Designing a minibinder against peptide-methionine (R)-S-oxide reductase

The target is a eukaryotic peptide-methionine (R)-S-oxide reductase, or possibly one domain of it, an enzyme that repairs oxidized methionine in proteins.

Target sequence: MAMEAADRSLPKTDEEWRGLLTQEEYRVLRGKGTERAGTGEYNKFYPAVGCFVCRGCATPLFPAKSKFDSGCGWPAFDSAYKGKVTALEDLSMGVKRWEIICNTCGGHLGHVFFGERFTSTNERHCVNSISIKYQKEEPSPLLETELLKAKVKDADAL

Starting binder, 92 residues: GLDELMKRDDDAEELIGDFNYEIKMTKKIYKKDKKSMSKKEKKRYKNRLKKLKKQKKQAIKAYNRYLDLYDELDEANGGKHHEHYHRHRYKV

Backbone model:
Amino acid sequence: MAMEAADRSLPKTDEEWRGLLTQEEYRVLRGKGTERAGTGEYNKFYPAVGCFVCRGCATPLFPAKSKFDSGCGWPAFDSAYKGKVTALEDLSMGVKRWEIICNTCGGHLGHVFFGERFTSTNERHCVNSISIKYQKEEPSPLLETELLKAKVKDADAL
Amino acid sequence: GLDELMKRDDDAEELIGDFNYEIKMTKKIYKKDKKSMSKKEKKRYKNRLKKLKKQKKQAIKAYNRYLDLYDELDEANGGKHHEHYHRHRYKV
Repeated sequence: MAMEAADRSLPKTDEEWRGLLTQEEYRVLRGKGTERAGTGEYNKFYPAVGCFVCRGCATPLFPAKSKFDSGCGWPAFDSAYKGKVTALEDLSMGVKRWEIICNTCGGHLGHVFFGERFTSTNERHCVNSISIKYQKEEPSPLLETELLKAKVKDADAL
Repeated sequence: GLDELMKRDDDAEELIGDFNYEIKMTKKIYKKDKKSMSKKEKKRYKNRLKKLKKQKKQAIKAYNRYLDLYDELDEANGGKHHEHYHRHRYKV
């Protein structure tokens, strides 16, 4: 059943999010889970135009042209729209990783990896398909991209 | 809890995928460029591959351990989650 987009306010509570998201969407976006490797809708999907938006709030996150085939089992992007994705330190596995979240709603996207030297940007945003949604339309107005490594390296230098 | 173990197992699976990617790409670059590499550069690539393979083994062990703990705790709780959360162990 199609829902009218009458209210654009973001949920403020876990209960409100549970009411808007499927169980699996909630587990990943709010619970910081990860979809099973190789199962995501966008694993083998490389559109020439458009962008991927946050599934929770529709904020544009990644240009379609930044998507590349990493072969790791999840969608991969080499850059993100400026100001739309935040990297947070993640020490949960005994190694330092960088969780990425939607800057607007805080939805968990996955992790970003720096300095691998396999792409020209040296960034790999490893993103759950269920955290994002493809749209053919470019953002309006057009958005610049950025690399998160400068922001993370400045924090690490402290 | 079961949710915490699931998150840790998810994280371990993601690490395995990341190490698989790094191993694949490091081998690809080595094969492509080895004729133009110095002996020192070749050694650096081989040492990097050795380190990545060790890290992958550690991630697999963590994945399997968290899954064992999850299944054990789920059984103790009556197995109410086992049909919604099913994963296969990696062979070591």

The site on the target is built largely from loops and strands. It offers positive charges at Arg27, Arg36, Arg97 and Arg124, a negative charge at Glu116, polar groups at Thr34 and His111, and nonpolar surface at Trp74, Met93, Phe113 and Phe118. The binder lays its first helix across this site.

All structures and binding effects described here come from computation and have not been measured in the laboratory. Each design makes a substitution in the parent, the best binder up to that point, and is compared with it.

1. The predicted effect of K24R is that binding gets neither stronger nor weaker. Lys24, in the binder's first helix, only grazes target Ser70. Arginine hydrogen-bonds to the backbone of Ser70 and rests against Gly71, while binder Tyr21 gains contact with target Glu116. These additions may be too peripheral to matter, and the parent stays.

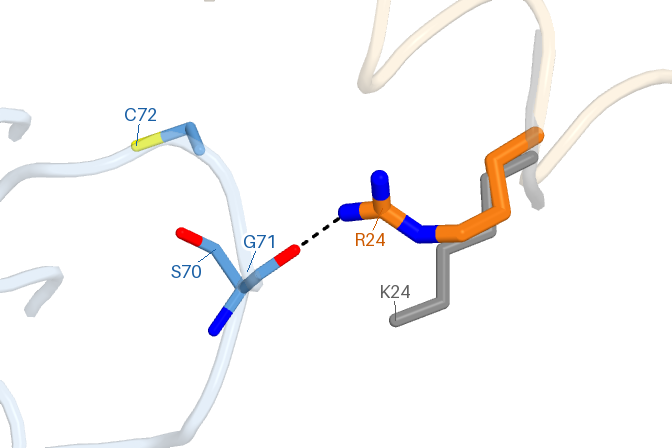
K24R near target Ser70, Gly71 and Cys72, with the old side chain gray, the new one orange and target residues blue, as in all the close-ups. In every panel, a dashed line is a polar contact in that particular model; the text follows the consensus of the predictions, so the two can differ.

2. R8W, near the start of the same helix, is predicted to disfavor binding. Arg8 brushes target Ser92 and Met93, whereas tryptophan packs against Met93. Binder Glu14, Asp18 and Phe19 gain contacts, but Asp10 loses its hydrogen bond to the target's Thr34 backbone, Asp11 leaves target Met93, and Met6 leaves target Arg27. The large ring may win its place at its neighbors' expense. Arg8 is retained.

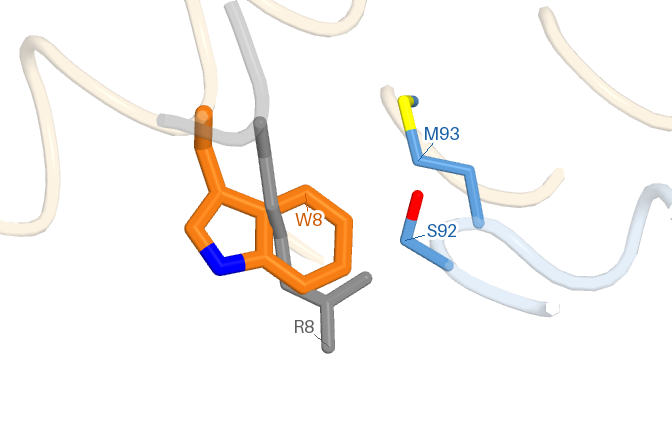
R8W beside target Ser92 and Met93.

3. Predicted annotation for D11F: affinity-reducing. Binder Asp11, one turn further on, lies against target Met93 and forms a salt bridge with Arg97. Phenylalanine cannot form that bridge and makes only glancing contact with target Lys32 and Met93. The binder shifts, pulling its Asp10 away from target Thr34, which suggests that the ring is hard to accommodate. The parent is unchanged.

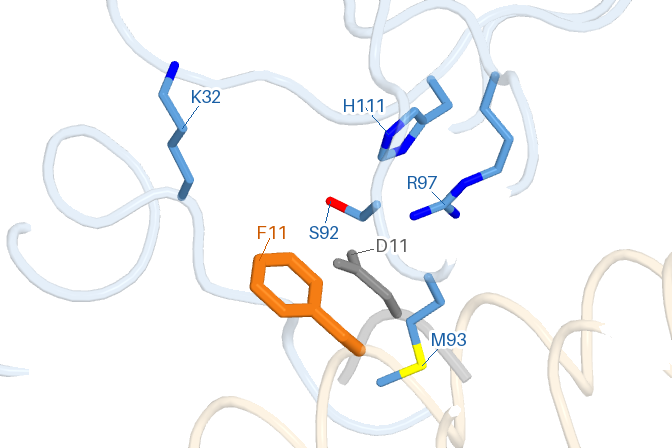
D11F with target Lys32, Ser92, Met93, Arg97 and His111.

4. With Y21E, binding is expected to get much weaker. Tyr21, on the binder's first helix, packs against target Ser70, Phe118 and Arg124. With glutamate there, no reliable bound arrangement emerges, so there are no new contacts to interpret. A charge complementary to Arg124 is probably a poor exchange for a broad aromatic face. Tyr21 stays.

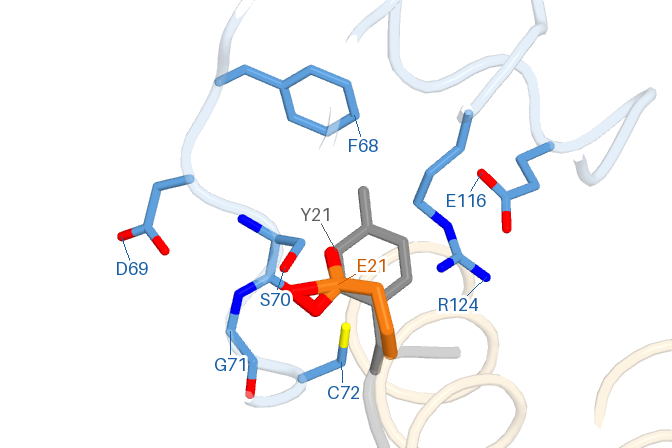
Y21E with target Phe68, Asp69, Ser70, Gly71, Cys72, Glu116 and Arg124.

5. E13Q, also within the binding helix, has a neutral predicted influence on binding. Binder Glu13 forms a salt bridge with target Arg36 and touches Ala37 and Trp74. Glutamine gives up the bridge, hydrogen-bonds to the Ala37 backbone and stays against Trp74. The charge therefore appears replaceable, but the substitution is not carried forward.

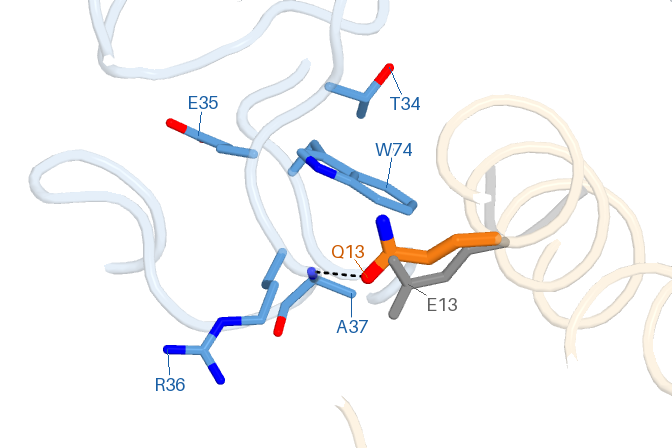
E13Q with target Thr34, Glu35, Arg36, Ala37 and Trp74.

6. Computed annotation for E14H: affinity-reducing. Glu14, the next binder residue, pairs with target Arg97 and both packs against and hydrogen-bonds to His111. The histidine design cannot be placed on the target with confidence. A mostly uncharged ring presumably cannot reproduce the interactions of a carboxylate on a flexible arm. Glu14 is kept.

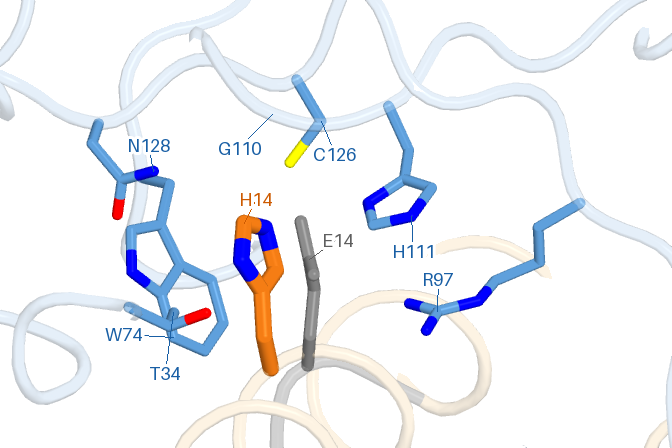
E14H with target Thr34, Trp74, Arg97, Gly110, His111, Cys126 and Asn128.

7. The predicted effect of D18N is that binding gets stronger. Asp18, in the middle of the binding helix, rests on target Phe113 and forms a salt bridge with Arg124. Asparagine keeps the packing and hydrogen-bonds to Arg124 instead, while binder Glu14 gains a hydrogen bond to target Thr34. A neutral amide costs less to remove from water than a carboxylate, which may suit a position against an aromatic ring. This design becomes the parent.

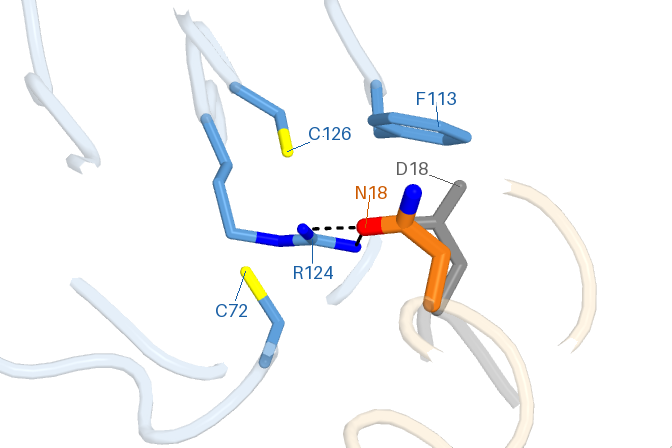
D18N with target Cys72, Phe113, Arg124 and Cys126.

8. D11F, now made in the Asn18 parent, is predicted to disfavor binding strongly. This time the ring does pack against target Ser92, Met93 and Arg97, in place of the aspartate's salt bridge. However, binder Met6, Lys7 and Glu13 lose contact with target Arg27, Lys32 and Ala37 respectively, and binder Arg44 comes near the similarly charged target Arg117. Local packing seems to come at the cost of the wider fit, and Asp11 remains.

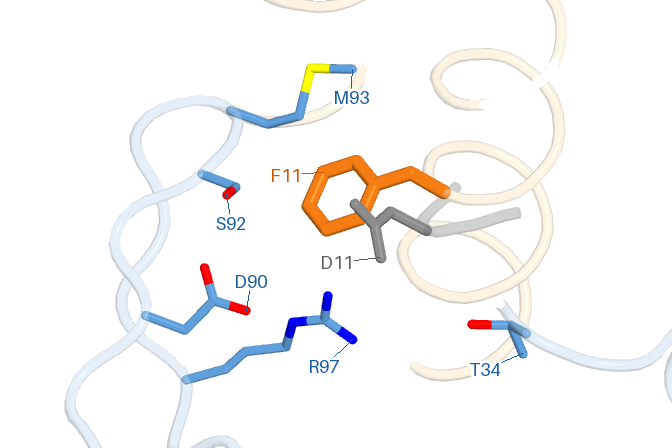
D11F with target Thr34, Asp90, Ser92, Met93 and Arg97.

9. Predicted annotation for E22Q: affinity-enhancing. Glu22, a turn beyond Asn18 in the binder, touches target Phe118 but also presses against target Glu116, bringing negative charges together. Glutamine hydrogen-bonds to Glu116, keeps the Phe118 contact and reaches target Leu158. Replacing repulsion with a hydrogen bond, at almost the same size, plausibly explains the gain. The new parent carries D18N+E22Q.

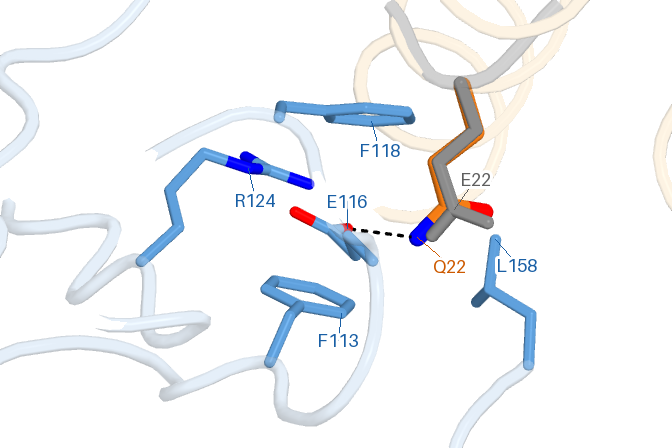
E22Q with target Phe113, Glu116, Phe118, Arg124 and Leu158.

10. D9S is expected to leave binding about as strong as before. Position 9 belongs to the binding helix, but neither aspartate nor serine makes lasting contact with the target. Binder Asp10 loses its hold on target Thr34, and Met6 on target Arg27, so these contacts can apparently lapse at little cost. The parent stays.

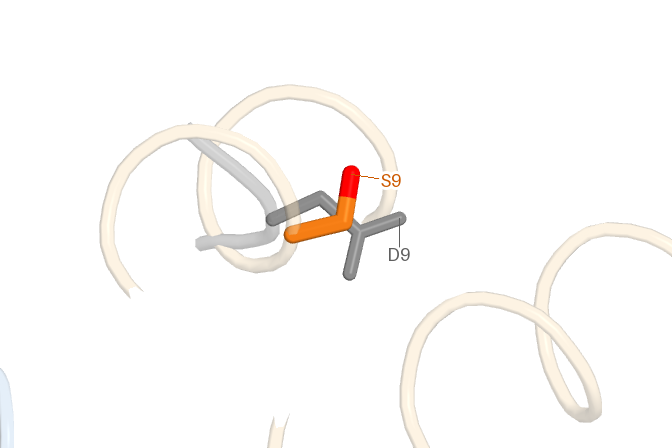
D9S, with no target residue close enough to be drawn.

11. E14I, within the binding region, strongly disfavors binding in the prediction. In this parent, binder Glu14 hydrogen-bonds to target Thr34 and His111, forms a salt bridge with Arg97, and packs against Thr34, Trp74 and His111. Isoleucine retains only the packing on Thr34 and Trp74. Taken with E14H, this suggests that filling the space is not enough and that the carboxylate's polar network matters. Glu14 is again kept.

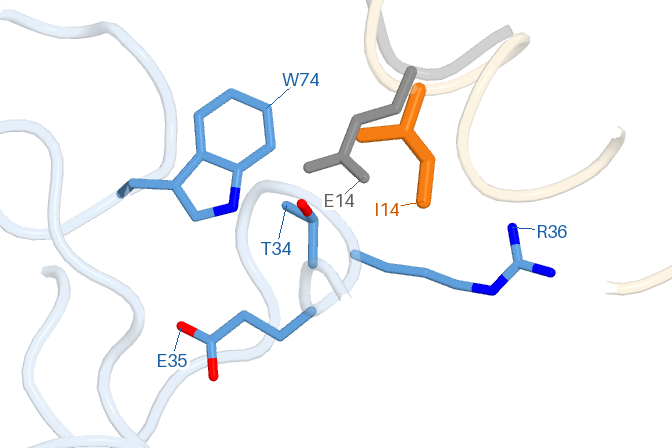
E14I with target Thr34, Glu35, Arg36 and Trp74, the old binder overlaid on the new pose.

12. Computed annotation for D11E: affinity-neutral. The longer acid preserves the contact with target Met93 and the bridge to Arg97, but approaches the negative charge of target Asp90. Binder Lys7 gains a hydrogen bond to the backbone of target Gly31, while Asp10 and Met6 lose contacts. Gains and losses seem to balance, and the parent is unchanged.

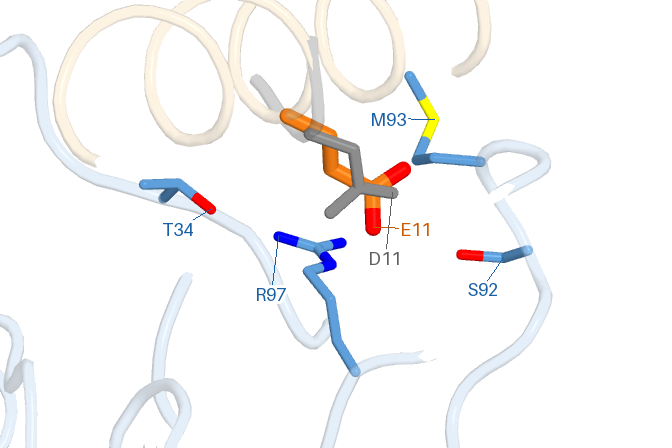
D11E with target Thr34, Ser92, Met93 and Arg97.

13. The expected effect of D11G is that binding gets neither stronger nor weaker. Glycine gives up the bridge to target Arg97 and scarcely reaches Met93. Binder Leu15 and Phe19 now meet target Val95, and Lys7 bonds to the target's Gly31 backbone, although Glu14 no longer packs against target His111. Since this bridge is dispensable, the trouble with phenylalanine is more probably its bulk than its lack of charge. Asp11 stays.

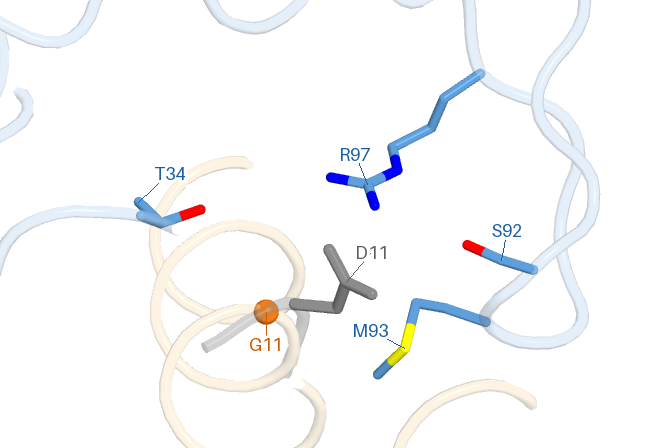
D11G with target Thr34, Ser92, Met93 and Arg97.

14. Y63H, in the binder's second helix, is predicted to favor binding. Neither tyrosine nor histidine has a persistent contact with the target, and the only change at the interface is that binder Met6 leaves target Arg27. The contacts do not explain this result. The design becomes the parent, with D18N+E22Q+Y63H.

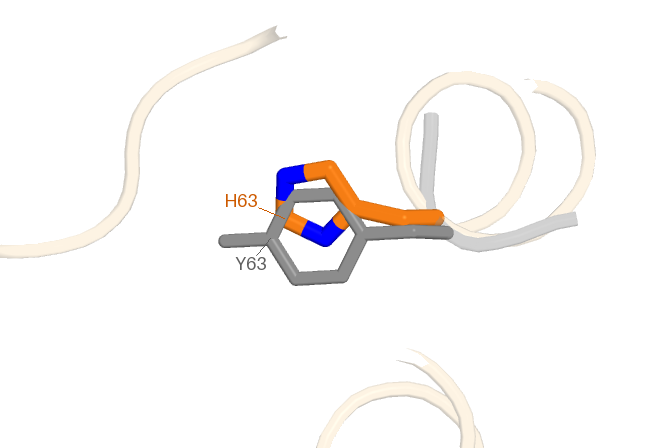
Y63H, with no target residue near enough to be shown.

15. Predicted annotation for H86Q: affinity-neutral. Position 86 lies in a loop near the binder's C-terminus, where histidine and glutamine alike just skim target Arg36. So marginal a contact probably does little to distinguish them. His86 is retained.

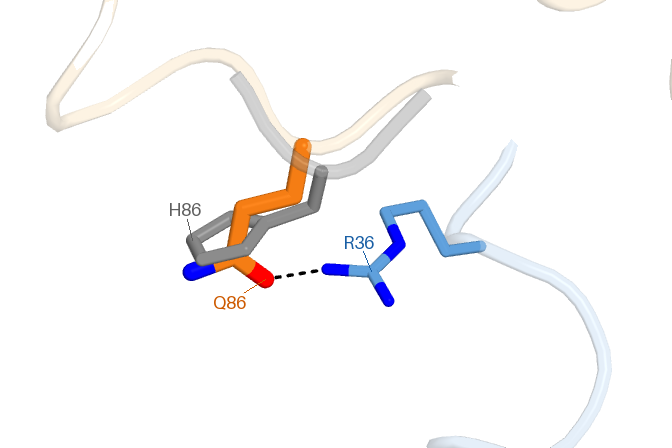
H86Q beside target Arg36.

16. With Q22H, binding is expected to get weaker. Binder Gln22 hydrogen-bonds to target Glu116 and touches Leu158. Histidine keeps the hydrogen bond but packs against Glu116 and Phe118 instead of Leu158. Binder Glu13, Glu14 and Tyr21 gain aromatic contacts, yet Glu14 loses both its hydrogen bond and its packing with target Thr34. The rigid ring may seat the helix less well than a flexible amide does. Gln22 stays.

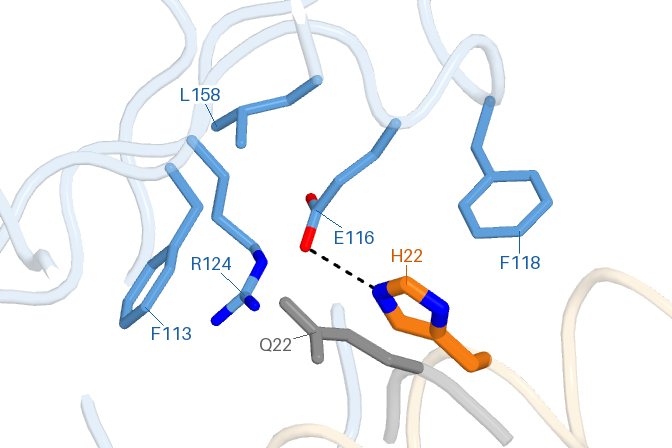
Q22H with target Phe113, Glu116, Phe118, Arg124 and Leu158.

The best design overall is design 14, D18N+E22Q+Y63H. It is predicted to bind far better than the starting binder, and its interface is modelled with confidence.

Final binder sequence: GLDELMKRDDDAEELIGNFNYQIKMTKKIYKKDKKSMSKKEKKRYKNRLKKLKKQKKQAIKAHNRYLDLYDELDEANGGKHHEHYHRHRYKV

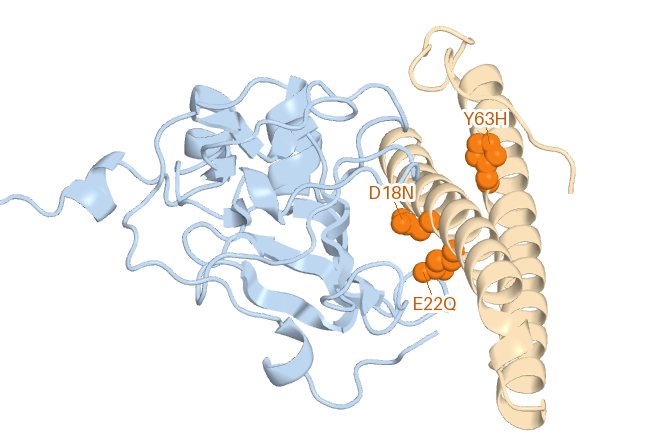
The whole final complex, with the target pale blue, the binder pale orange and the side chains that differ from the start as orange spheres.

For this target, the predictions favor a helix anchored by binder positions 14 and 21. Position 14 prefers glutamate, which links target Thr34, Arg97 and His111, over histidine or isoleucine. Position 21 prefers tyrosine, lying against target Ser70, Cys72, Phe118 and Arg124, over glutamate. Neutral amides are favored over acids at position 18, facing target Phe113 and Arg124, and at position 22, facing target Glu116, where glutamine also does better than histidine.

Binder Leu15 against target Met93 and Arg97, and Met25 and Ile29 against target Phe118, supply nonpolar packing, while Lys7 and Asp10 hold the target's Gly31 to Thr34 stretch, though none of these was varied. Binder position 11 accepts aspartate, glutamate or glycine, and positions 9, 13, 24 and 86 tolerate the polar replacements tried. Histidine is favored at position 63 for no evident structural reason. The predictions argue against large aromatic rings at binder positions 8 and 11 near target Met93, a negative charge beside target Glu116, and giving up the polar network of binder Glu14 for packing alone.